The target is a diguanylate cyclase, or possibly one domain of it, from the Vibrio harveyi group. Enzymes of this family make the bacterial messenger cyclic di-GMP. The binding site comprises an exposed β-strand and the helices and loops around it.

Target sequence: MALILLDVDFFKPFNDNYGHIEGDRCLQALANQLKVTFSRSGEYVGRYGGEEFVILLGGTDANGAEKEAERIHKAILCLEYKHEYSSIESFVTVSQGVFVFQATGKENIADLYATADRALYTSKSRGRNTYTVVNAS

Starting design, a 66-residue minibinder: SKKAVVFAYGVVSLEELKRLLEKGLIDDFTVIVAFDSDDPEEKERVFSILEEIFEIYKKLKEEKEQ

The predicted pose of the binder on its target:
């Protein structure tokens, strides 16, 4: 299994300069792009709120999880969603933390999240617009 | 392989995932949830959703070991 945390790079400057309504439109566009990227059959679309996405991949290994992180990376860039107030690109980018693990049935979700969150922090420290994979399997 | 992508938002999406996994119609899945990580109530709700999915996956994995 893999847990992916995805965060929108420079989203506070986005909202500060374009406004909250445009920020919500951006997050909806990202959610729709993720739906299209992962949609294989009658999937449900929803956004609870906020700027962080948690993605749980069932039945995958490290290679599969990295391929999905790369698909996400490319899919978001392909939107070419304008972000003039990003420090790194002309378009909206995301950073990802990827934690690959074997499901034993004894996992604590908060611990899995914390590990993926550290991987996400590493991606941000490396210059954003990337992903970092941590493999415990 | 039988894969499905589910955007978990509320109970209805989780119930469909449960049904598909329990019926053996899928053996792989993706769940995507967007939330405000700075909002403790949203974070707690998201963790509850993920815990339910782990319980389903654990049950199915135990059945496959038989």
């Amino acid at each position: 299994m893999a847990l992916i945390l995805l965060d929108v790079d420079f989203f506070k400057p986005f909202n500060d300069n374009y406004g909250h309504i445009e920020g919500d439109r951006c997050l909806q566009a990202l959610a729709n792009q993720l739906k299209v990227t992962f949609s294989r059959s009658g999937e449900y679309v929803g956004r609870y709120g906020g700027e962080e996405f948690v993605i749980l991949l069932g039945g995958t290994d490290a290679n599969g999880a990295e391929k999905e992180a790369e698909r996400i990376h490319k899919a978001i860039l392909c939107l070419e969603y304008k972000h003039e107030y990003s420090s790194i690109e002309s378009f909206v980018t995301v950073s990802q933390g990827v934690f690959v693990f074997q499901a034993t049935g004894k996992e604590n979700i908060a611990d899995l999240y914390a590990t993926a969150d550290r991987a996400l922090y590493t991606s941000k420290s490396r210059g954003r617009n990337t992903y970092t994979v941590v493999n415990a399997s | 392989s039988k894969k499905a992508v589910v955007f978990a938002y509320g109970v209805v999406s989780l119930e469909e995932l449960k049904r598909l996994l329990e019926k053996g119609l899928i053996d792989d899945f993706t769940v995507i949830v967007a939330f405000d990580s700075d909002d403790p109530e949203e974070k707690e709700r998201v963790f509850s959703i993920l815990e339910e999915i782990f319980e389903i996956y654990k049950k199915l994995k135990e059945e496959k070991e038989q």

The binder's second strand pairs with the target strand running from Glu51 to Leu57, while its first strand and second helix lie on either side. All structures and outcomes here come from a computational model, so they are plausible predictions that no experiment has checked. Each variant is compared with the parent sequence, meaning the best design so far, and edits always refer to the binder.

## Variant 1: Phe35Leu

Phe35Leu leaves the ranking about the same. On the pairing strand, Phe35 forms backbone hydrogen bonds with target Glu51 and Glu52 and rests against target Val54 and Tyr113. Leucine keeps only the Glu52 and Val54 contacts, so a ring seems dispensable here. The parent sequence stays.

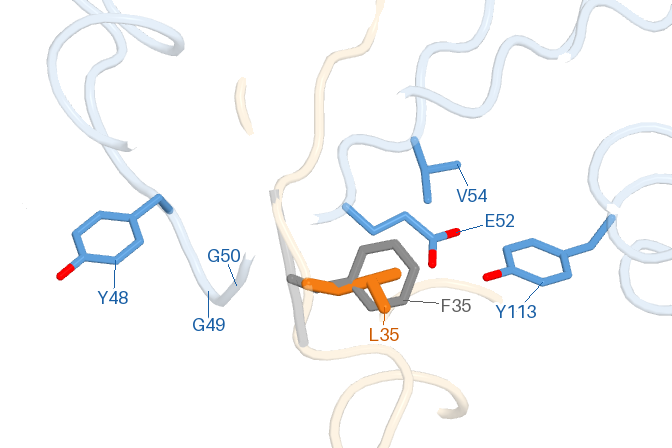
Phe35Leu near target Glu52, Val54 and Tyr113, with the old side chain gray, the new one orange and target residues blue. Dashes in these pictures mark polar contacts in a single prediction; the text counts only contacts that most of the models share.

## Variant 2: Leu20Gln and Glu55Lys

The predicted effect of Leu20Gln with Glu55Lys is positive, and both are carried forward. Position 20, in the first helix, makes no lasting target contact either way. Lys55, in the second helix, only grazes target Gly105. Nearby, binder Glu51 gains a hydrogen bond to the backbone of target Ile109, which may help, though neither edit can be credited alone.

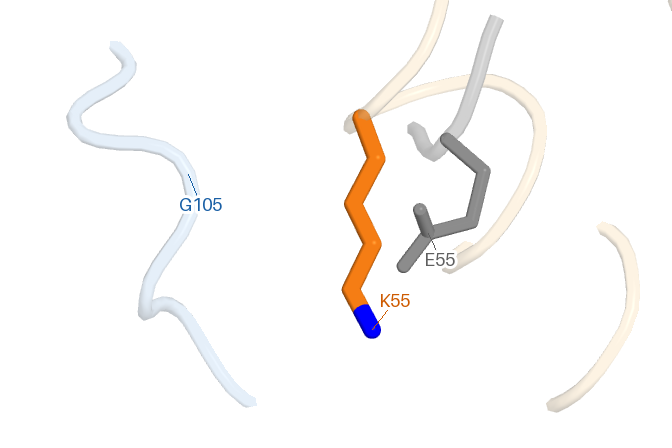
Glu55Lys beside target Gly105.

## Variant 3: Ala34Lys and Lys43Glu

Ala34Lys with Lys43Glu ranks worse and is dropped. In the parent sequence, Ala34 touches target Phe53 and Lys43 touches target Tyr113. A long, charged side chain may fit poorly beside Phe53, but the model cannot place this variant reliably, so the cause is uncertain.

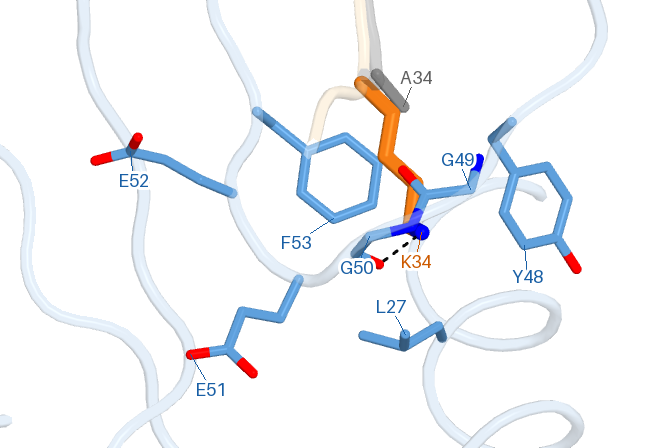
Ala34Lys near target Tyr48 and Phe53.

## Variant 4: Phe54Ile

Phe54Ile ranks better and joins the parent sequence. From the second helix, phenylalanine contacts target Met1, Phe101 and Glu107; isoleucine trades Phe101 for Leu56. Binder Lys58 also gains a hydrogen bond to the backbone of target Ala103. A compact hydrophobic side chain probably lets the helix settle more comfortably.

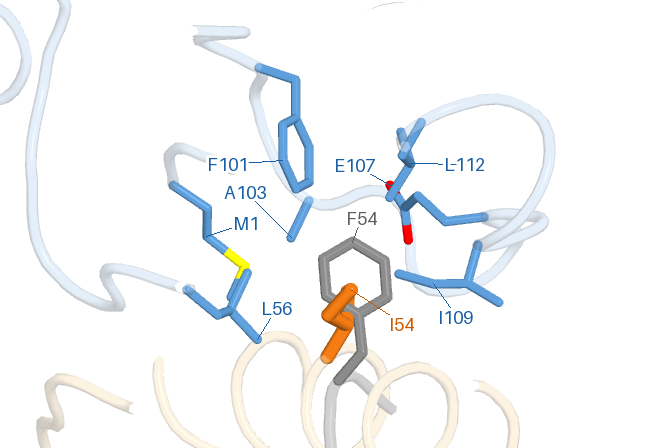
Phe54Ile among target Met1, Leu56, Phe101 and Glu107.

## Variant 5: Ile54Arg

For Ile54Arg the predicted effect is negative, so isoleucine stays. Arginine reaches target Ile109 and hydrogen-bonds to the backbone of target Glu107, but gives up target Leu56. The new bond apparently does not repay putting a charge in a largely nonpolar patch.

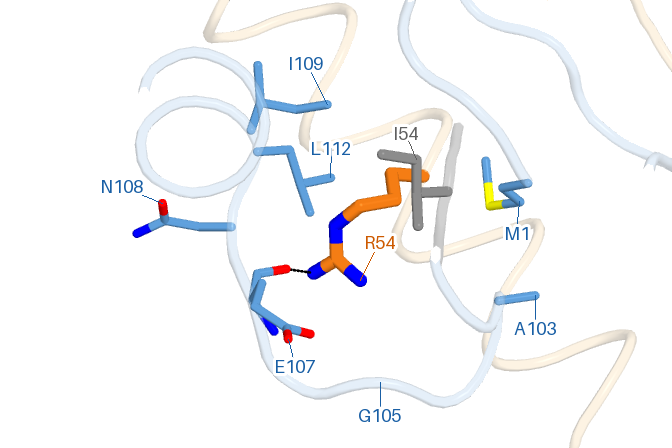
Ile54Arg near target Met1, Glu107 and Ile109.

## Variant 6: Ala4Glu, Phe29Lys and Lys43Phe

Together, Ala4Glu, Phe29Lys and Lys43Phe rank far worse, and none is kept. Phe29 lies against target Met1, Leu56 and Gly58, with a backbone hydrogen bond to Gly58, whereas lysine merely brushes target Gly42 and Leu56. Phe43 touches target Tyr113 without lysine's hydrogen bond, and position 4 remains out of contact. The binder shifts, losing first-strand contacts. Removing the ring at 29 is a plausible cause, though not isolated here.

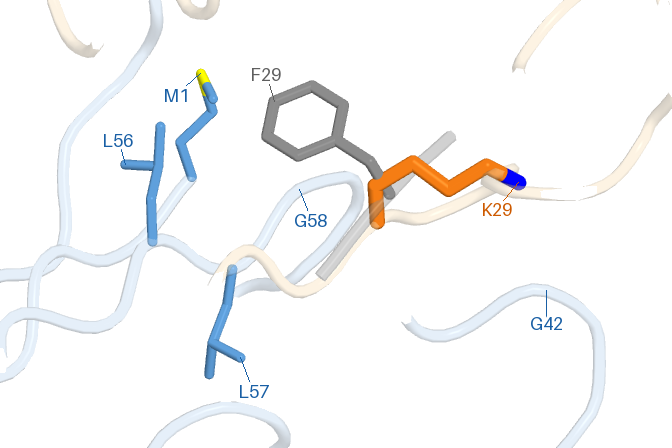
Phe29Lys near target Met1, Gly42, Leu56 and Gly58.

## Variant 7: Ala4Gly, Phe29Trp and Ala34Leu

The combination of Ala4Gly, Phe29Trp and Ala34Leu ranks worse and is set aside. Tryptophan preserves phenylalanine's contacts, and Leu34 spreads beyond target Phe53 to Tyr48 and the Gly50–Glu52 turn. However, binder Asp28 loses its hydrogen bond to target Gly59. The larger side chains may crowd the pairing, or glycine, which makes no target contact, may loosen the first strand.

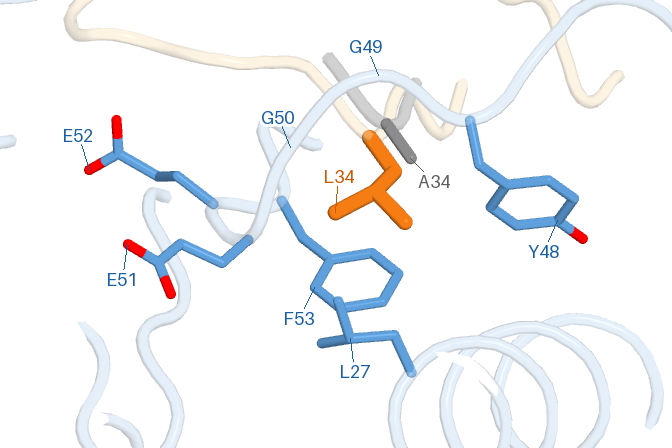
Ala34Leu beside target Tyr48, Gly50, Glu51, Glu52 and Phe53.

## Variant 8: Tyr9Thr, Phe35Tyr and Ile54Val

Tyr9Thr, Phe35Tyr and Ile54Val have a neutral predicted effect together, leaving the parent sequence unchanged. Thr9 keeps target Arg47 but exchanges Tyr48 and Gly49 for Val45. Tyr35 adds a hydrogen bond to target Glu52, and Val54 in the binder retains isoleucine's partners. Gains and losses may cancel.

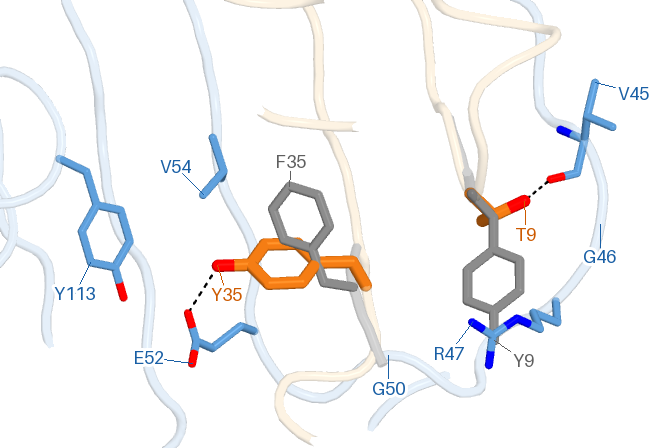
Phe35Tyr and Tyr9Thr with target Val45, Arg47, Glu52 and Val54.

## Variant 9: Phe29Gln

Phe29Gln ranks far worse and is discarded. Glutamine keeps the backbone hydrogen bond to target Gly58 but loses the packing against Met1, Leu56 and Gly58. The binder shifts, and its Val5 leaves target Phe38. This single edit suggests that a large nonpolar side chain at 29 anchors the whole arrangement.

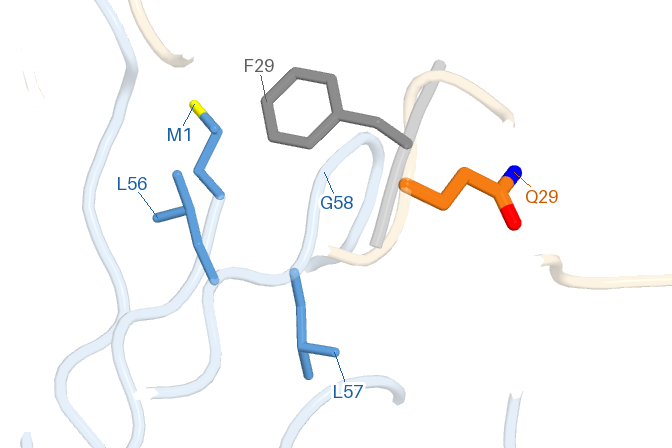
Phe29Gln near target Met1, Leu56 and Gly58.

## Variant 10: Ile56Ala

The predicted effect of Ile56Ala is positive, and it is carried forward. Neither side chain at this second-helix position makes lasting contact with the target, so contacts do not explain the gain. Alanine's preference for helices is one possibility.

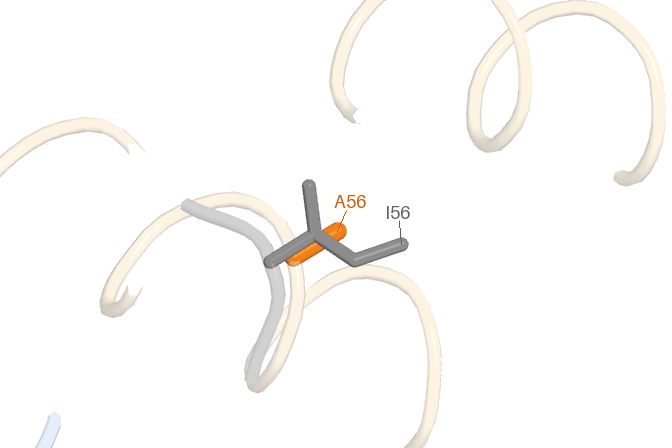
Ile56Ala, with no target residue close enough to draw.

## Variant 11: Val12Glu

Val12Glu makes no real difference to the ranking and is not adopted. This first-helix position stays clear of the target, which may be why a charge is tolerated.

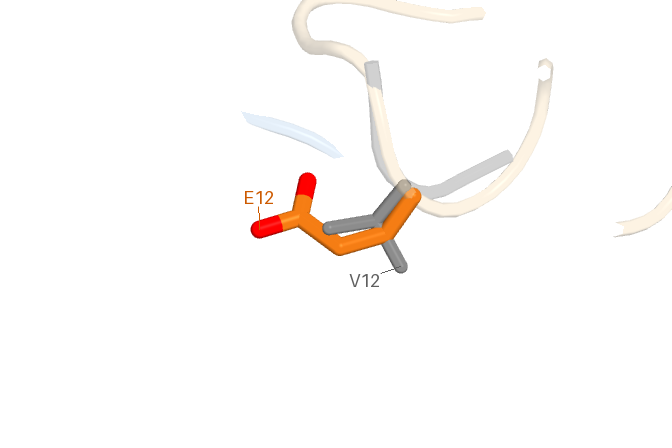
Val12Glu, with no target residue near enough to show.

## Variant 12: Tyr9Leu

With Tyr9Leu the ranking is essentially unchanged, and tyrosine stays. The ring lies against target Arg47 and Tyr48, while leucine touches Gly46 instead. This end of the first strand appears undemanding.

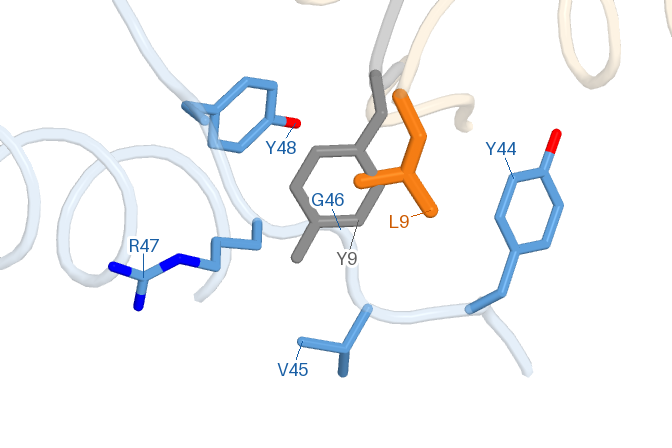
Tyr9Leu beside target Gly46, Arg47 and Tyr48.

## Variant 13: Phe7Leu and Glu51Lys

Phe7Leu with Glu51Lys ranks worse, and neither is retained. On the first strand, Leu7 keeps target Lys35, exchanges Leu34 for Ala31 and adds a backbone hydrogen bond to Gly46. On the second helix, Lys51 still touches target Ile109 but loses Glu107, Asn108 and the hydrogen bond to the Ile109 backbone. Glutamate can accept a bond from a backbone NH and lysine cannot, which may explain the decline.

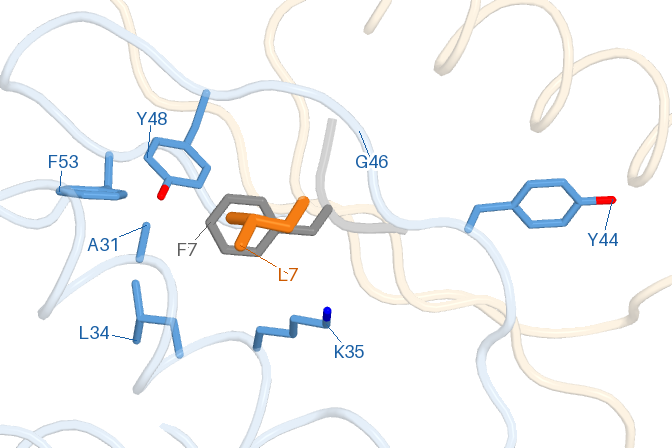
Phe7Leu near target Ala31, Leu34, Lys35 and Gly46.

## Variant 14: Ile26Val, Val31Ile and Ala34Val

Ile26Val, Val31Ile and Ala34Val rank better as a set, and all enter the parent sequence. Loop position 26 stays off the target. Ile31 adds packing against target Leu56 to its backbone pairing, and Val34 contacts target Gly50 and Phe53 in place of alanine's Tyr48 and Phe53. Such β-branched side chains suit strands and may tighten the fit, though individual contributions are unknown. Binder Lys43 leaves target Tyr113, so that contact seems optional.

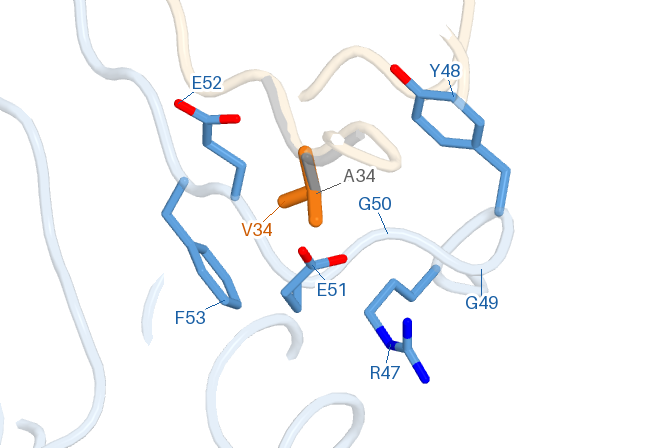
Ala34Val beside target Tyr48, Gly50 and Phe53.

## Variant 15: Ser13Pro and Phe35Tyr

For Ser13Pro with Phe35Tyr the predicted effect is positive, and both are kept. Tyrosine preserves phenylalanine's contacts and adds a hydrogen bond to target Glu52, presumably through its hydroxyl. Pro13 makes no target contact but may steady the start of the first helix. Tyr35 also appears in the neutral variant 8, so it cannot take sole credit.

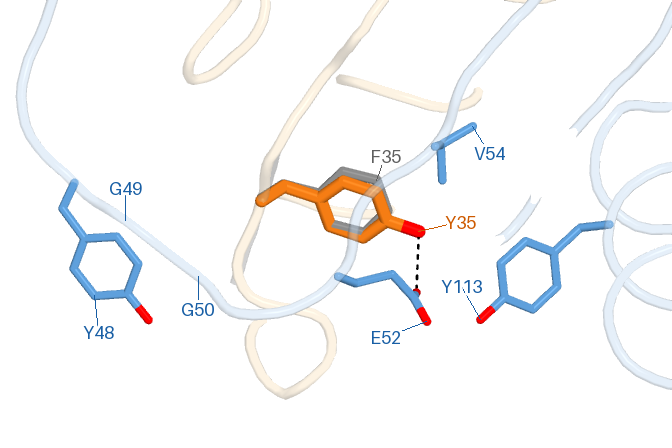
Phe35Tyr near target Glu52, Val54 and Tyr113.

## Variant 16: Val33Ile and Asp36Phe

Val33Ile with Asp36Phe ranks far worse and is rejected. Val33 pairs with target Val54, but Ile33 faces target Leu34, Phe38 and Ile55. Asp36 only skims target Gly49 and Gly50, whereas Phe36 takes up the contacts with target Glu51, Glu52 and Val54 typical of position 35. The strand appears to have slipped by one residue, perhaps because the new ring competes for that site.

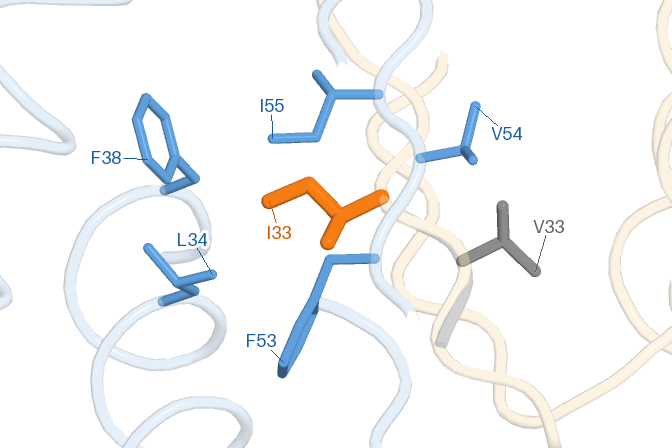
Val33Ile, with the old binder laid onto the new pose, near target Leu34, Phe38, Val54 and Ile55.

## Variant 17: Phe7Tyr and Glu51Lys

The predicted effect of Phe7Tyr with Glu51Lys is negative, so the parent sequence stands. Tyr7 keeps target Ala31 and Lys35 and adds Tyr48. Lys51 again loses target Asn108 and the hydrogen bond to Ile109. The parallel with variant 13 casts suspicion on Glu51Lys, although it is never tested alone.

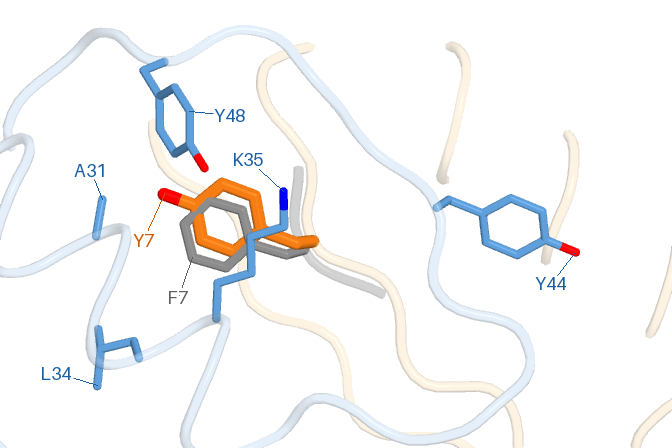
Phe7Tyr near target Ala31, Lys35 and Tyr48.

## What the target asks of a binder

The best design overall is variant 15: SKKAVVFAYGVVPLEELKRQLEKGLVDDFTIIVVYDSDDPEEKERVFSILEEIIKAYKKLKEEKEQ

It ranks far better than the start, with a confidently predicted interface, and carries Ser13Pro, Leu20Gln, Ile26Val, Val31Ile, Ala34Val, Phe35Tyr, Phe54Ile, Glu55Lys and Ile56Ala.

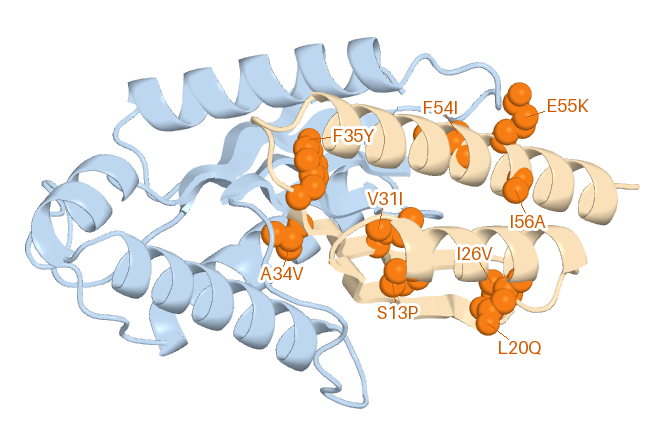
The final complex, with the target pale blue, the binder pale orange and side chains that differ from the start as orange spheres.

The predictions favor a binder strand, residues 29 to 35, paired in register with target Glu51 to Gly58. Phenylalanine at 29 covers target Met1 and Leu56, and β-branched hydrophobic residues fill positions 31 to 34, with Ile32 against target Leu34, Phe38 and Ile55. Position 35 accepts leucine or an aromatic ring, with tyrosine adding a bond to target Glu52.

On the second helix, they favor a compact hydrophobic residue at 54 and, less certainly, glutamate at 51 to bond with the target Ile109 backbone, while binder Phe47 covers target Ile109, Ala110 and Tyr113. On the first strand, Val5 and Phe7 lie against the target helix bearing Lys35 and Phe38, and position 9 is permissive.

The clearest things to avoid are a polar side chain at 29 and arginine at 54. Evidence from combined edits also argues against lysine at 51, long side chains at 34, and changes around 33 and 36 that let the strand slip.